Minibinder substitutions against a DUF2383 domain-containing protein

Target, a DUF2383 domain-containing protein from Thermodesulfobacteriota: MPEPRRPKSYATGTAPAESAARAERPISTAQMDTSEIIDKLSDLAQLDVDAFHAYGQAIDSVEEMDLRSHLERYQSDHERHYVELSRIIREHGGNPPEFSRDFKGYLIAGFTSLRSAMGTKGALKAMKTNEEMTNRKYSQASGDMRFPVALRSILERFYGDEKTHLSWIEQTLNRIS

Starting minibinder, 71 residues: DRIFELFIRFLRQFFRQFRAFLRRARRRGVRFNYNGDDYSDEGRRFRRQLRYYFRIGEFLFAFFRNFFDDD

The target site is helical. Its hydrophobic core includes Phe103, Tyr106, Leu107, Phe111, Leu114 and Met118, bordered by an acidic strip (Asp39, Asp43, Asp50) and a polar stretch (Thr129, Glu132, Arg136, Lys137). The binder's first helix follows the target from Tyr106 to Met118, while its second spans the core and both borders.

All structures and binding effects described here are computed rather than measured. Every substitution is in the binder, and each candidate is built on and compared with the current lead, initially the starting design.

Candidate 1. With lysine in place of Arg51 and tryptophan in place of Phe59, the design ranks lower. On the second helix, Arg51 forms a salt bridge with target Asp43, and Phe59 rests against target Phe111, Thr129 and Asn130. Lysine keeps the charge with less reach, and tryptophan may crowd its neighbours, but the candidate has no reliable modelled placement to test either idea.

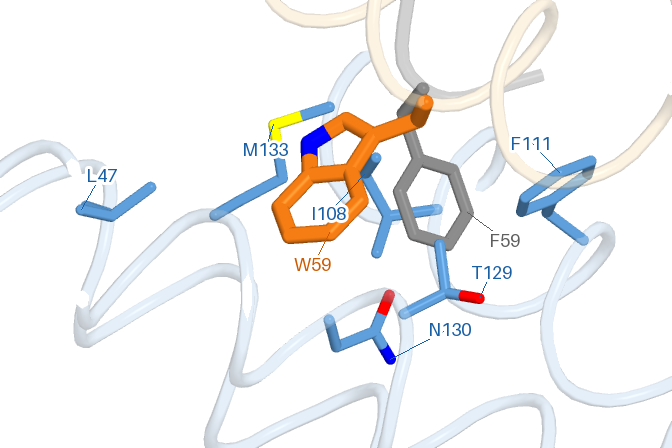
Tryptophan (orange) in place of binder Phe59 (gray), with target residues including Phe111, Thr129 and Asn130 in blue. Here and below, any dashes link polar atoms that lie close in one sampled model; the text goes by what most predictions agree on, which may be fewer bonds.

Candidate 2. Tyrosine in place of Phe7 and isoleucine in place of Arg51 are predicted to destabilize the complex. Phe7, on the first helix, only grazes target Leu114. Isoleucine cannot reproduce the salt bridge from Arg51 to target Asp43, a plausible cost, although the new contacts are uncertain and the tyrosine may contribute.

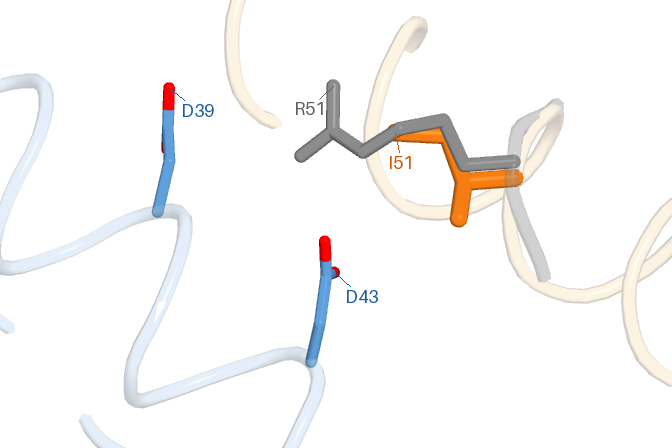
Isoleucine in place of binder Arg51, overlaid on the earlier pose beside target Asp39 and Asp43.

Candidate 3. Aspartate in place of Gln49, together with lysine in place of Glu58, is expected to reduce affinity. Gln49 has no consistent target partner, whereas Glu58, on the same helix, pairs with target Arg136 and Lys137. No dependable binding geometry emerges, but reversing that charge would probably turn attraction into repulsion.

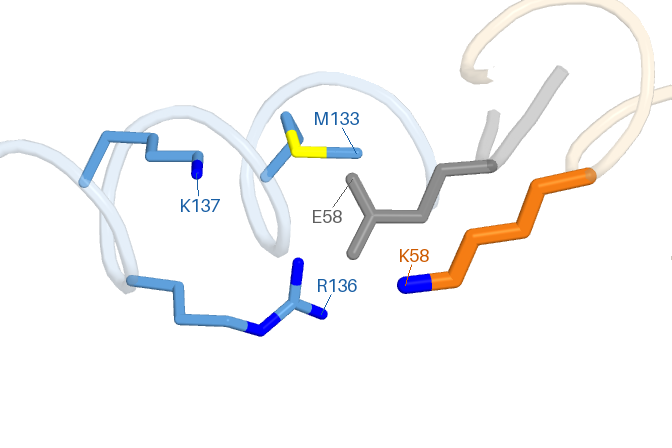
Lysine in place of binder Glu58, with target Met133, Arg136 and Lys137.

Candidate 4. A design with asparagine in place of Arg55 and leucine in place of Glu58 ranks lower. Arg55 lies along target Leu47 and Met133 and ends in a salt bridge to target Asp50. Asparagine lacks its length and charge, and leucine cannot pair with target Arg136 and Lys137 as Glu58 does. Either loss could matter, and the new arrangement is unresolved.

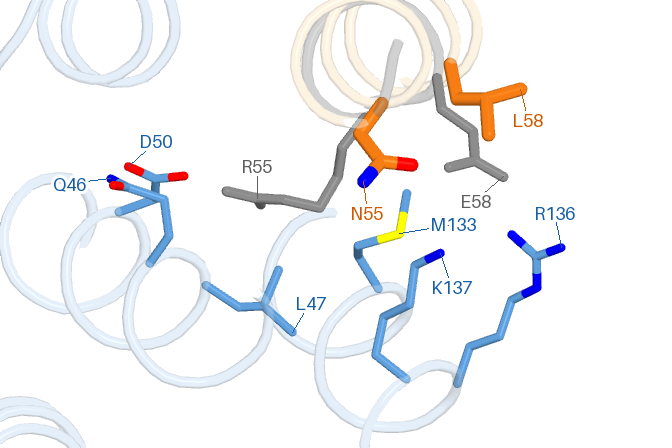
Asparagine in place of binder Arg55 and leucine in place of Glu58, with target Asp50, Met133, Arg136 and Lys137.

Candidate 5. Putting tyrosine in place of Gln49 and alanine in place of Arg55 is predicted to destabilize the complex. Gln49 has no regular contact to lose, but alanine removes the arm that reaches target Leu47, Asp50 and Met133. Although the candidate cannot be placed reliably, this result and candidate 4 suggest that Arg55 is worth keeping.

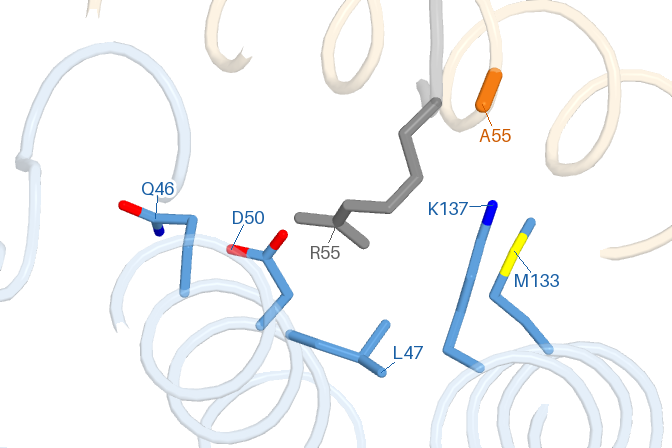
Alanine in place of binder Arg55, overlaid on the earlier pose with target Leu47, Asp50 and Met133.

Candidate 6. Histidine in place of Tyr53 and leucine in place of Phe59 are expected to reduce affinity. Tyr53 leans on target Phe103, and Phe59 on target Phe111, Thr129 and Asn130. The smaller replacements may cover these surfaces less well, though their contacts are uncertain. Alongside candidate 1, this hints that position 59 prefers phenylalanine's size and shape.

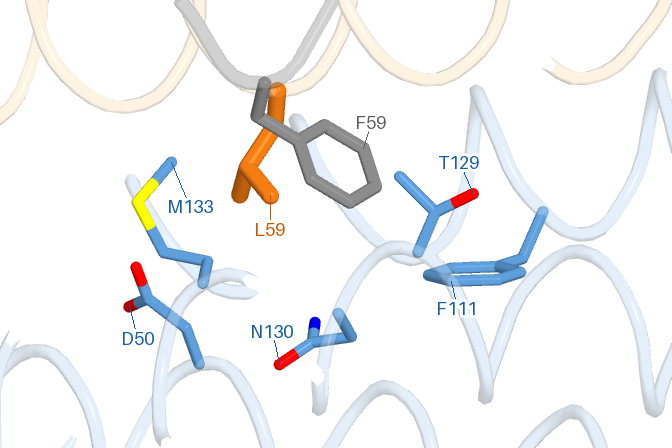
Leucine in place of binder Phe59, with target Phe111, Thr129, Asn130 and Met133.

Candidate 7. With serine in place of Gln13 and methionine in place of Phe67, the candidate ranks lower. Gln13 meets target Tyr106, while Phe67, late in the second helix, covers target Met118, Lys125 and Ala126. Serine's shorter reach or the loss of a rigid ring could be responsible, but the modelled complex is too uncertain to tell.

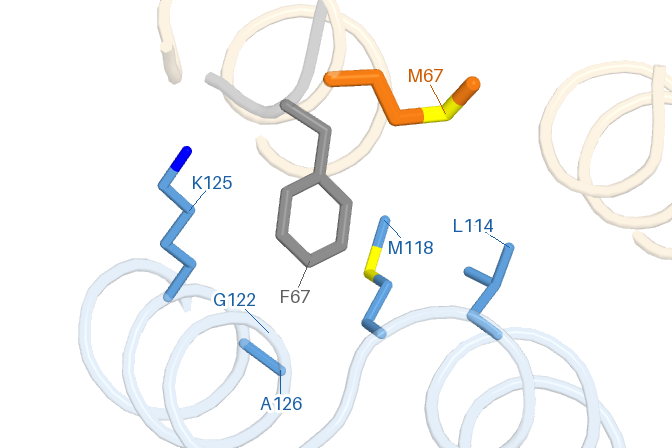
Methionine in place of binder Phe67, overlaid on the earlier pose with target Met118, Lys125 and Ala126.

Candidate 8. Aspartate in place of Leu6, combined with tryptophan in place of Phe59, is predicted to destabilize the complex. Leu6 sits against target Ser113 and Leu114, where burying a carboxylate would probably be costly. Tryptophan may again fit poorly beside target Phe111. No clear placement emerges, and the starting design remains the current lead.

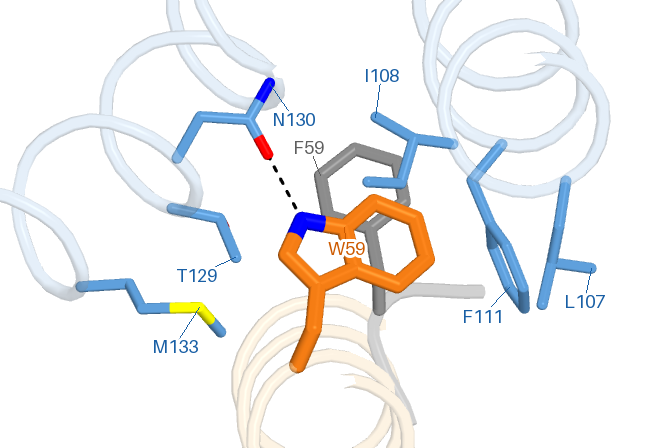
Tryptophan in place of binder Phe59, with target Leu107, Phe111, Thr129 and Asn130.

Candidate 9. With glycine in place of Ala62 and leucine in place of Phe63, the design ranks higher. Position 62 only brushes target Thr129 before and after. Leu63 retains the phenylalanine's contacts with target Leu114 and Ala126 and trades target Phe111 for Thr129. A branched aliphatic side chain may fit better between these target helices, although glycine's share is unknown. Both substitutions enter the current lead.

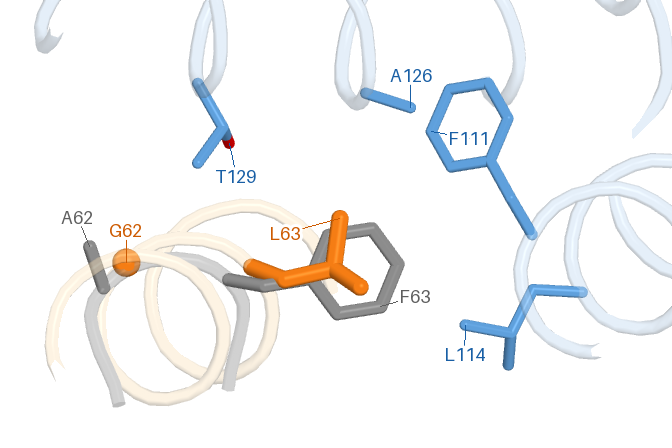
Leucine in place of binder Phe63 and glycine in place of Ala62, with target Phe111, Leu114, Ala126 and Thr129.

Candidate 10. Histidine in place of Gln17 and arginine in place of Asn66 are expected to reduce affinity sharply. In the current lead, Gln17 rests on target Phe103 and Tyr106, and Asn66 hydrogen-bonds to target Thr129 and Glu132. Arginine could in principle pair with that glutamate, but may be too long for the site or repelled by target Lys125 and Lys128. Neither new side chain can be located with confidence.

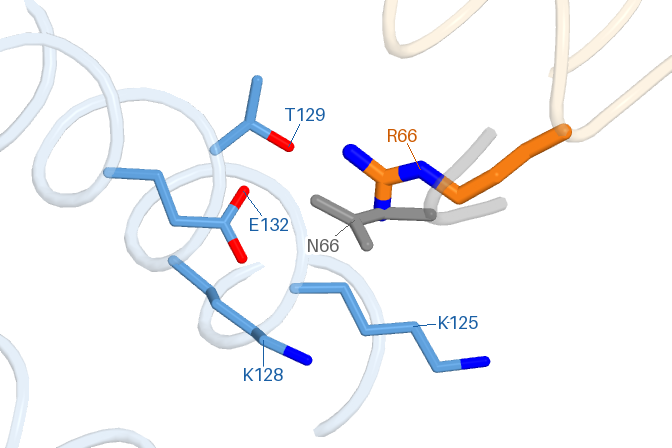
Arginine in place of binder Asn66, overlaid on the earlier pose with target Lys125, Lys128, Thr129 and Glu132.

Candidate 11. Alanine in place of Leu6 and leucine in place of Phe10 are predicted to stabilize the complex. Ala6 keeps target Leu114 but lets go of Ser113; Leu10 keeps target Leu107 and Gly110 but leaves Tyr106. Binder Ile3 also loses contact with target Met118. These losses do not explain the gain, though smaller nonpolar side chains might let the first helix settle more comfortably. Both substitutions are carried forward.

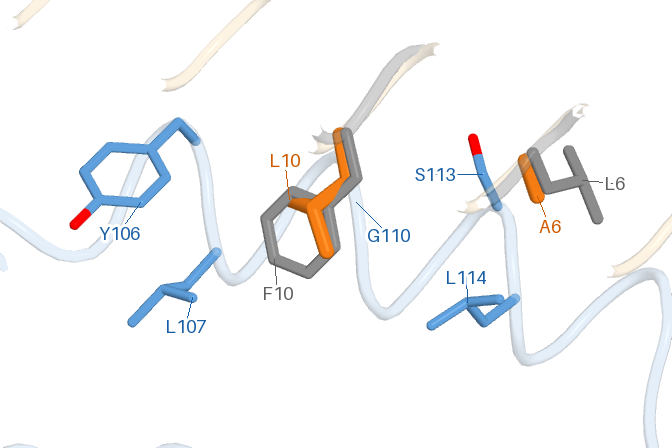
Leucine in place of binder Phe10 and alanine in place of Leu6, with the earlier binder overlaid on the new pose near target Leu107, Gly110 and Leu114.

Candidate 12. With phenylalanine in place of Tyr34 and threonine in place of Asn35, the candidate ranks lower. Both positions lie in a binder loop, where Tyr34 only skims target Glu3 and Asn35 has no regular partner. Neither replacement engages the target consistently, while binder Phe7 gains contact with target Leu114. The contacts leave the decline unexplained.

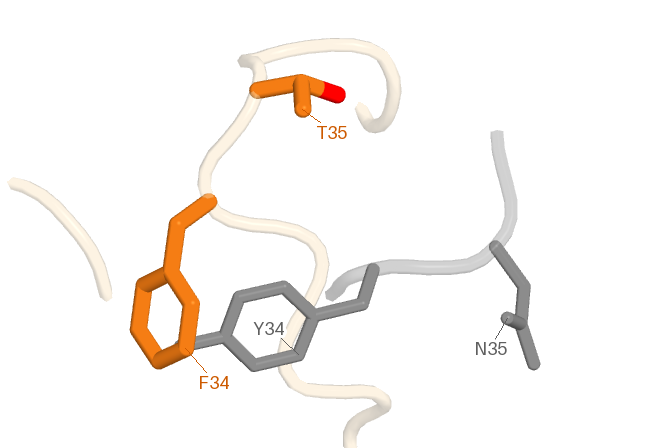
Phenylalanine in place of binder Tyr34 and threonine in place of Asn35, with the earlier binder overlaid on the new pose.

Candidate 13. Leucine in place of Ile3 and glutamate in place of Asp38 are expected to enhance affinity. Ile3 touches target Ala117, and Leu3 reaches Met118 as well; loop position 38 has no lasting target contact in either form. Elsewhere, binder Leu10 gains target Phe111, binder Gln13 hydrogen-bonds to the backbone of target Gly110, and binder Asn66 meets target Lys128. Leucine's shape and helix preference may seat the binder better, though its effect is not isolated. This candidate becomes the current lead.

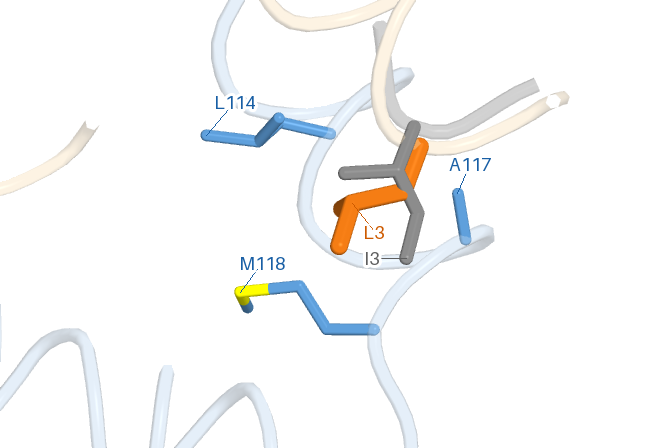
Leucine in place of binder Ile3, with target Leu114, Ala117 and Met118.

Candidate 14. With arginine in place of both Tyr52 and Asn66, the design ranks far lower. Tyr52 fits against target Gln46, Asp50 and Phe103 and hydrogen-bonds to Asp50. Asn66 hydrogen-bonds to target Thr129 and Glu132, with a backbone hydrogen bond to Lys125. The binder now adopts a different pose in which neither arginine holds a target contact, suggesting that one or both original residues help set its position.

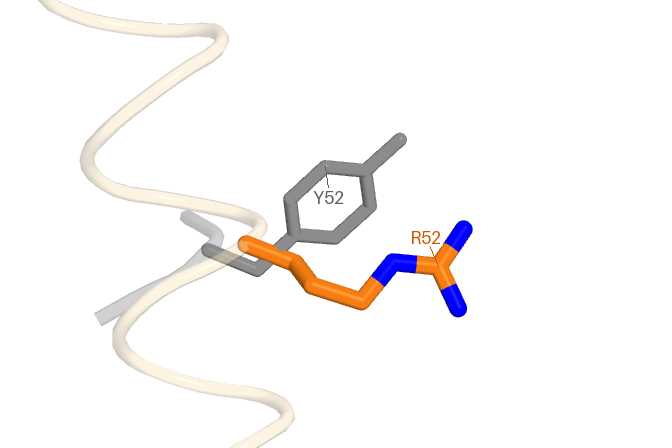
Arginine in place of binder Tyr52, with the earlier binder overlaid on the new pose.

Candidate 15. Alanine in place of Gln13 and arginine in place of Tyr52 are predicted to destabilize the complex greatly. Alanine gives up the glutamine's hydrogen bonds to the target backbone at Tyr106 and Gly110 and scarcely reaches Leu107. Arg52 forms salt bridges with target Asp50 and Asp102, but abandons Phe103 and approaches the like-charged Lys104. Binder Arg55 and Glu58 also lose their hold on target Lys137. New contacts from binder Gln17 to target Phe103 and binder Arg51 to target Asp39 apparently fail to compensate.

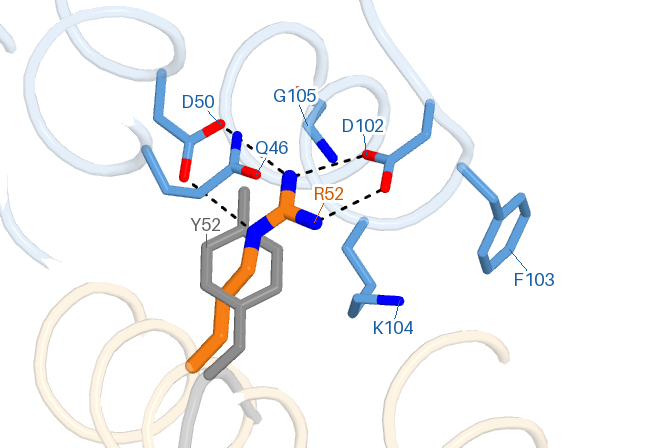
Arginine in place of binder Tyr52, with target Gln46, Asp50, Asp102, Phe103 and Lys104.

Candidate 16. Lysine in place of Tyr39, paired with arginine in place of Asn66, is expected to reduce affinity substantially. Tyr39 is a loop residue with no persistent target contact, so disrupting the Asn66 hydrogen bonds to target Thr129 and Glu132 is the readier explanation. However, the new geometry is uncertain, and candidate 12 suggests that loop substitutions can matter too.

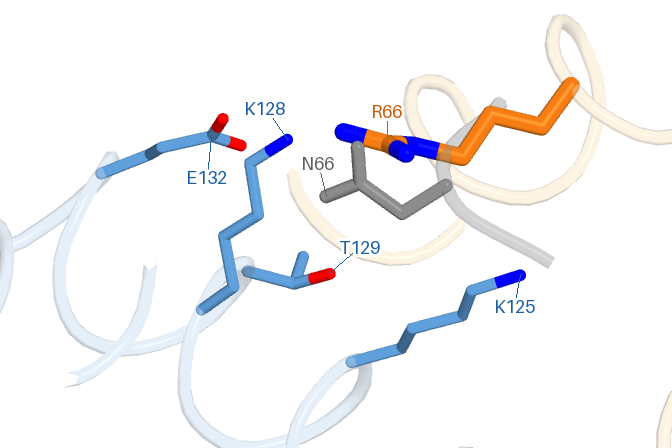
Arginine in place of binder Asn66, superposed on the earlier pose beside target Thr129 and Glu132.

Candidate 17. Histidine in place of Gln17 and arginine in place of Asn66, the pair from candidate 10, again rank far lower. In the current lead, Gln17 both touches target Tyr106 and hydrogen-bonds to its backbone, a geometry that histidine may not match. The candidate has no dependable placement, and the substitutions adopted since candidate 10 do not appear to make this pair tolerable.

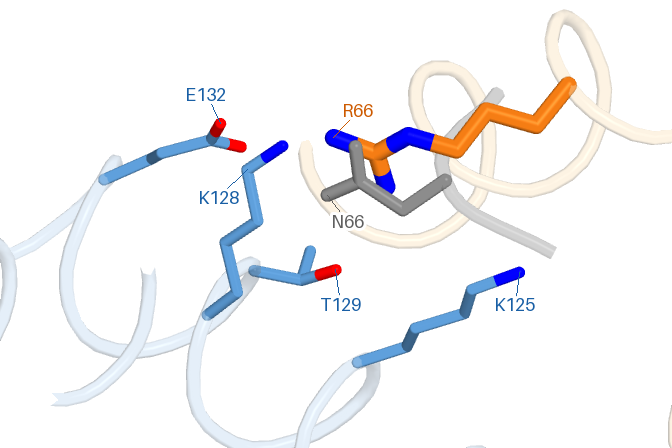
Arginine in place of binder Asn66, superposed on the earlier pose among target Lys125, Lys128, Thr129 and Glu132.

Candidate 18. Alanine in place of Gln13 and arginine in place of Asn66 are predicted to destabilize the complex severely. Gln13 hydrogen-bonds to the target backbone at Tyr106 and Gly110, and Asn66 to target Thr129 and Glu132. The pose changes and neither replacement keeps a regular contact, perhaps because each binder helix loses a polar anchor.

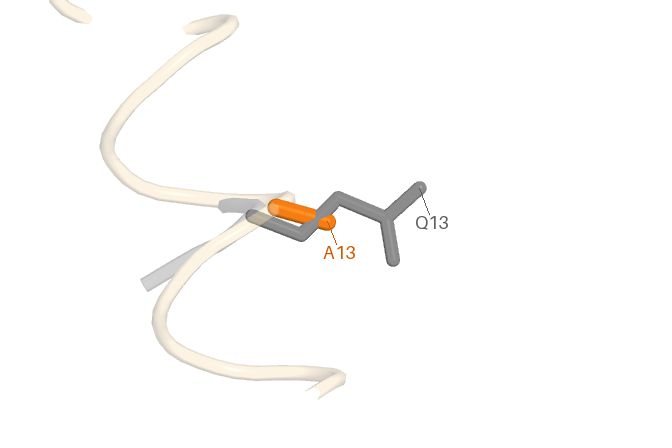
Alanine in place of binder Gln13, with the earlier binder overlaid on the new pose.

The best design overall is candidate 13, which ranks far higher than the start and has a confidently predicted interface. It carries the new residues Leu3, Ala6, Leu10, Glu38, Gly62 and Leu63.

Final sequence: DRLFEAFIRLLRQFFRQFRAFLRRARRRGVRFNYNGDEYSDEGRRFRRQLRYYFRIGEFLFGLFRNFFDDD

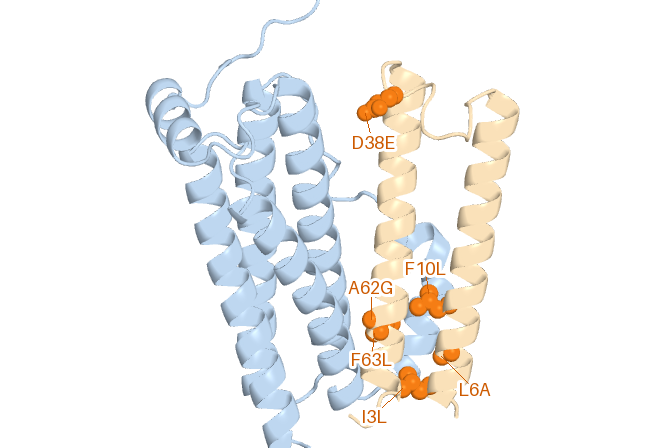
The final complex, with the target pale blue, the binder pale orange and side chains that differ from the start as orange spheres.

The predictions favor a binder that covers the target's hydrophobic core with modest aliphatic side chains at positions 3, 6, 10 and 63. The best design also keeps Phe14 on target Leu107, Ile56 on target Phe103, Phe59 on target Phe111 and Phe67 on target Met118.

Around that core, they favor complementary charges: binder Arg48, Arg51 and Arg55 face target Asp39, Asp43 and Asp50, binder Glu58 faces target Arg136 and Lys137, and binder Arg65 meets target Glu132. Neutral hydrogen-bonding side chains complete the interface, with Gln13 and Gln17 on the target backbone around Tyr106, Tyr52 between target Asp50 and Phe103, and Asn66 at target Thr129 and Glu132.

Because substitutions come in pairs, preferences at single positions are inferences. The predictions weigh most heavily against designs with arginine at binder position 52 or 66, alanine at 13 or histidine at 17. They also disfavor designs that disturb the salt bridges at 51, 55 and 58, resize Phe59 or put an acid at position 6.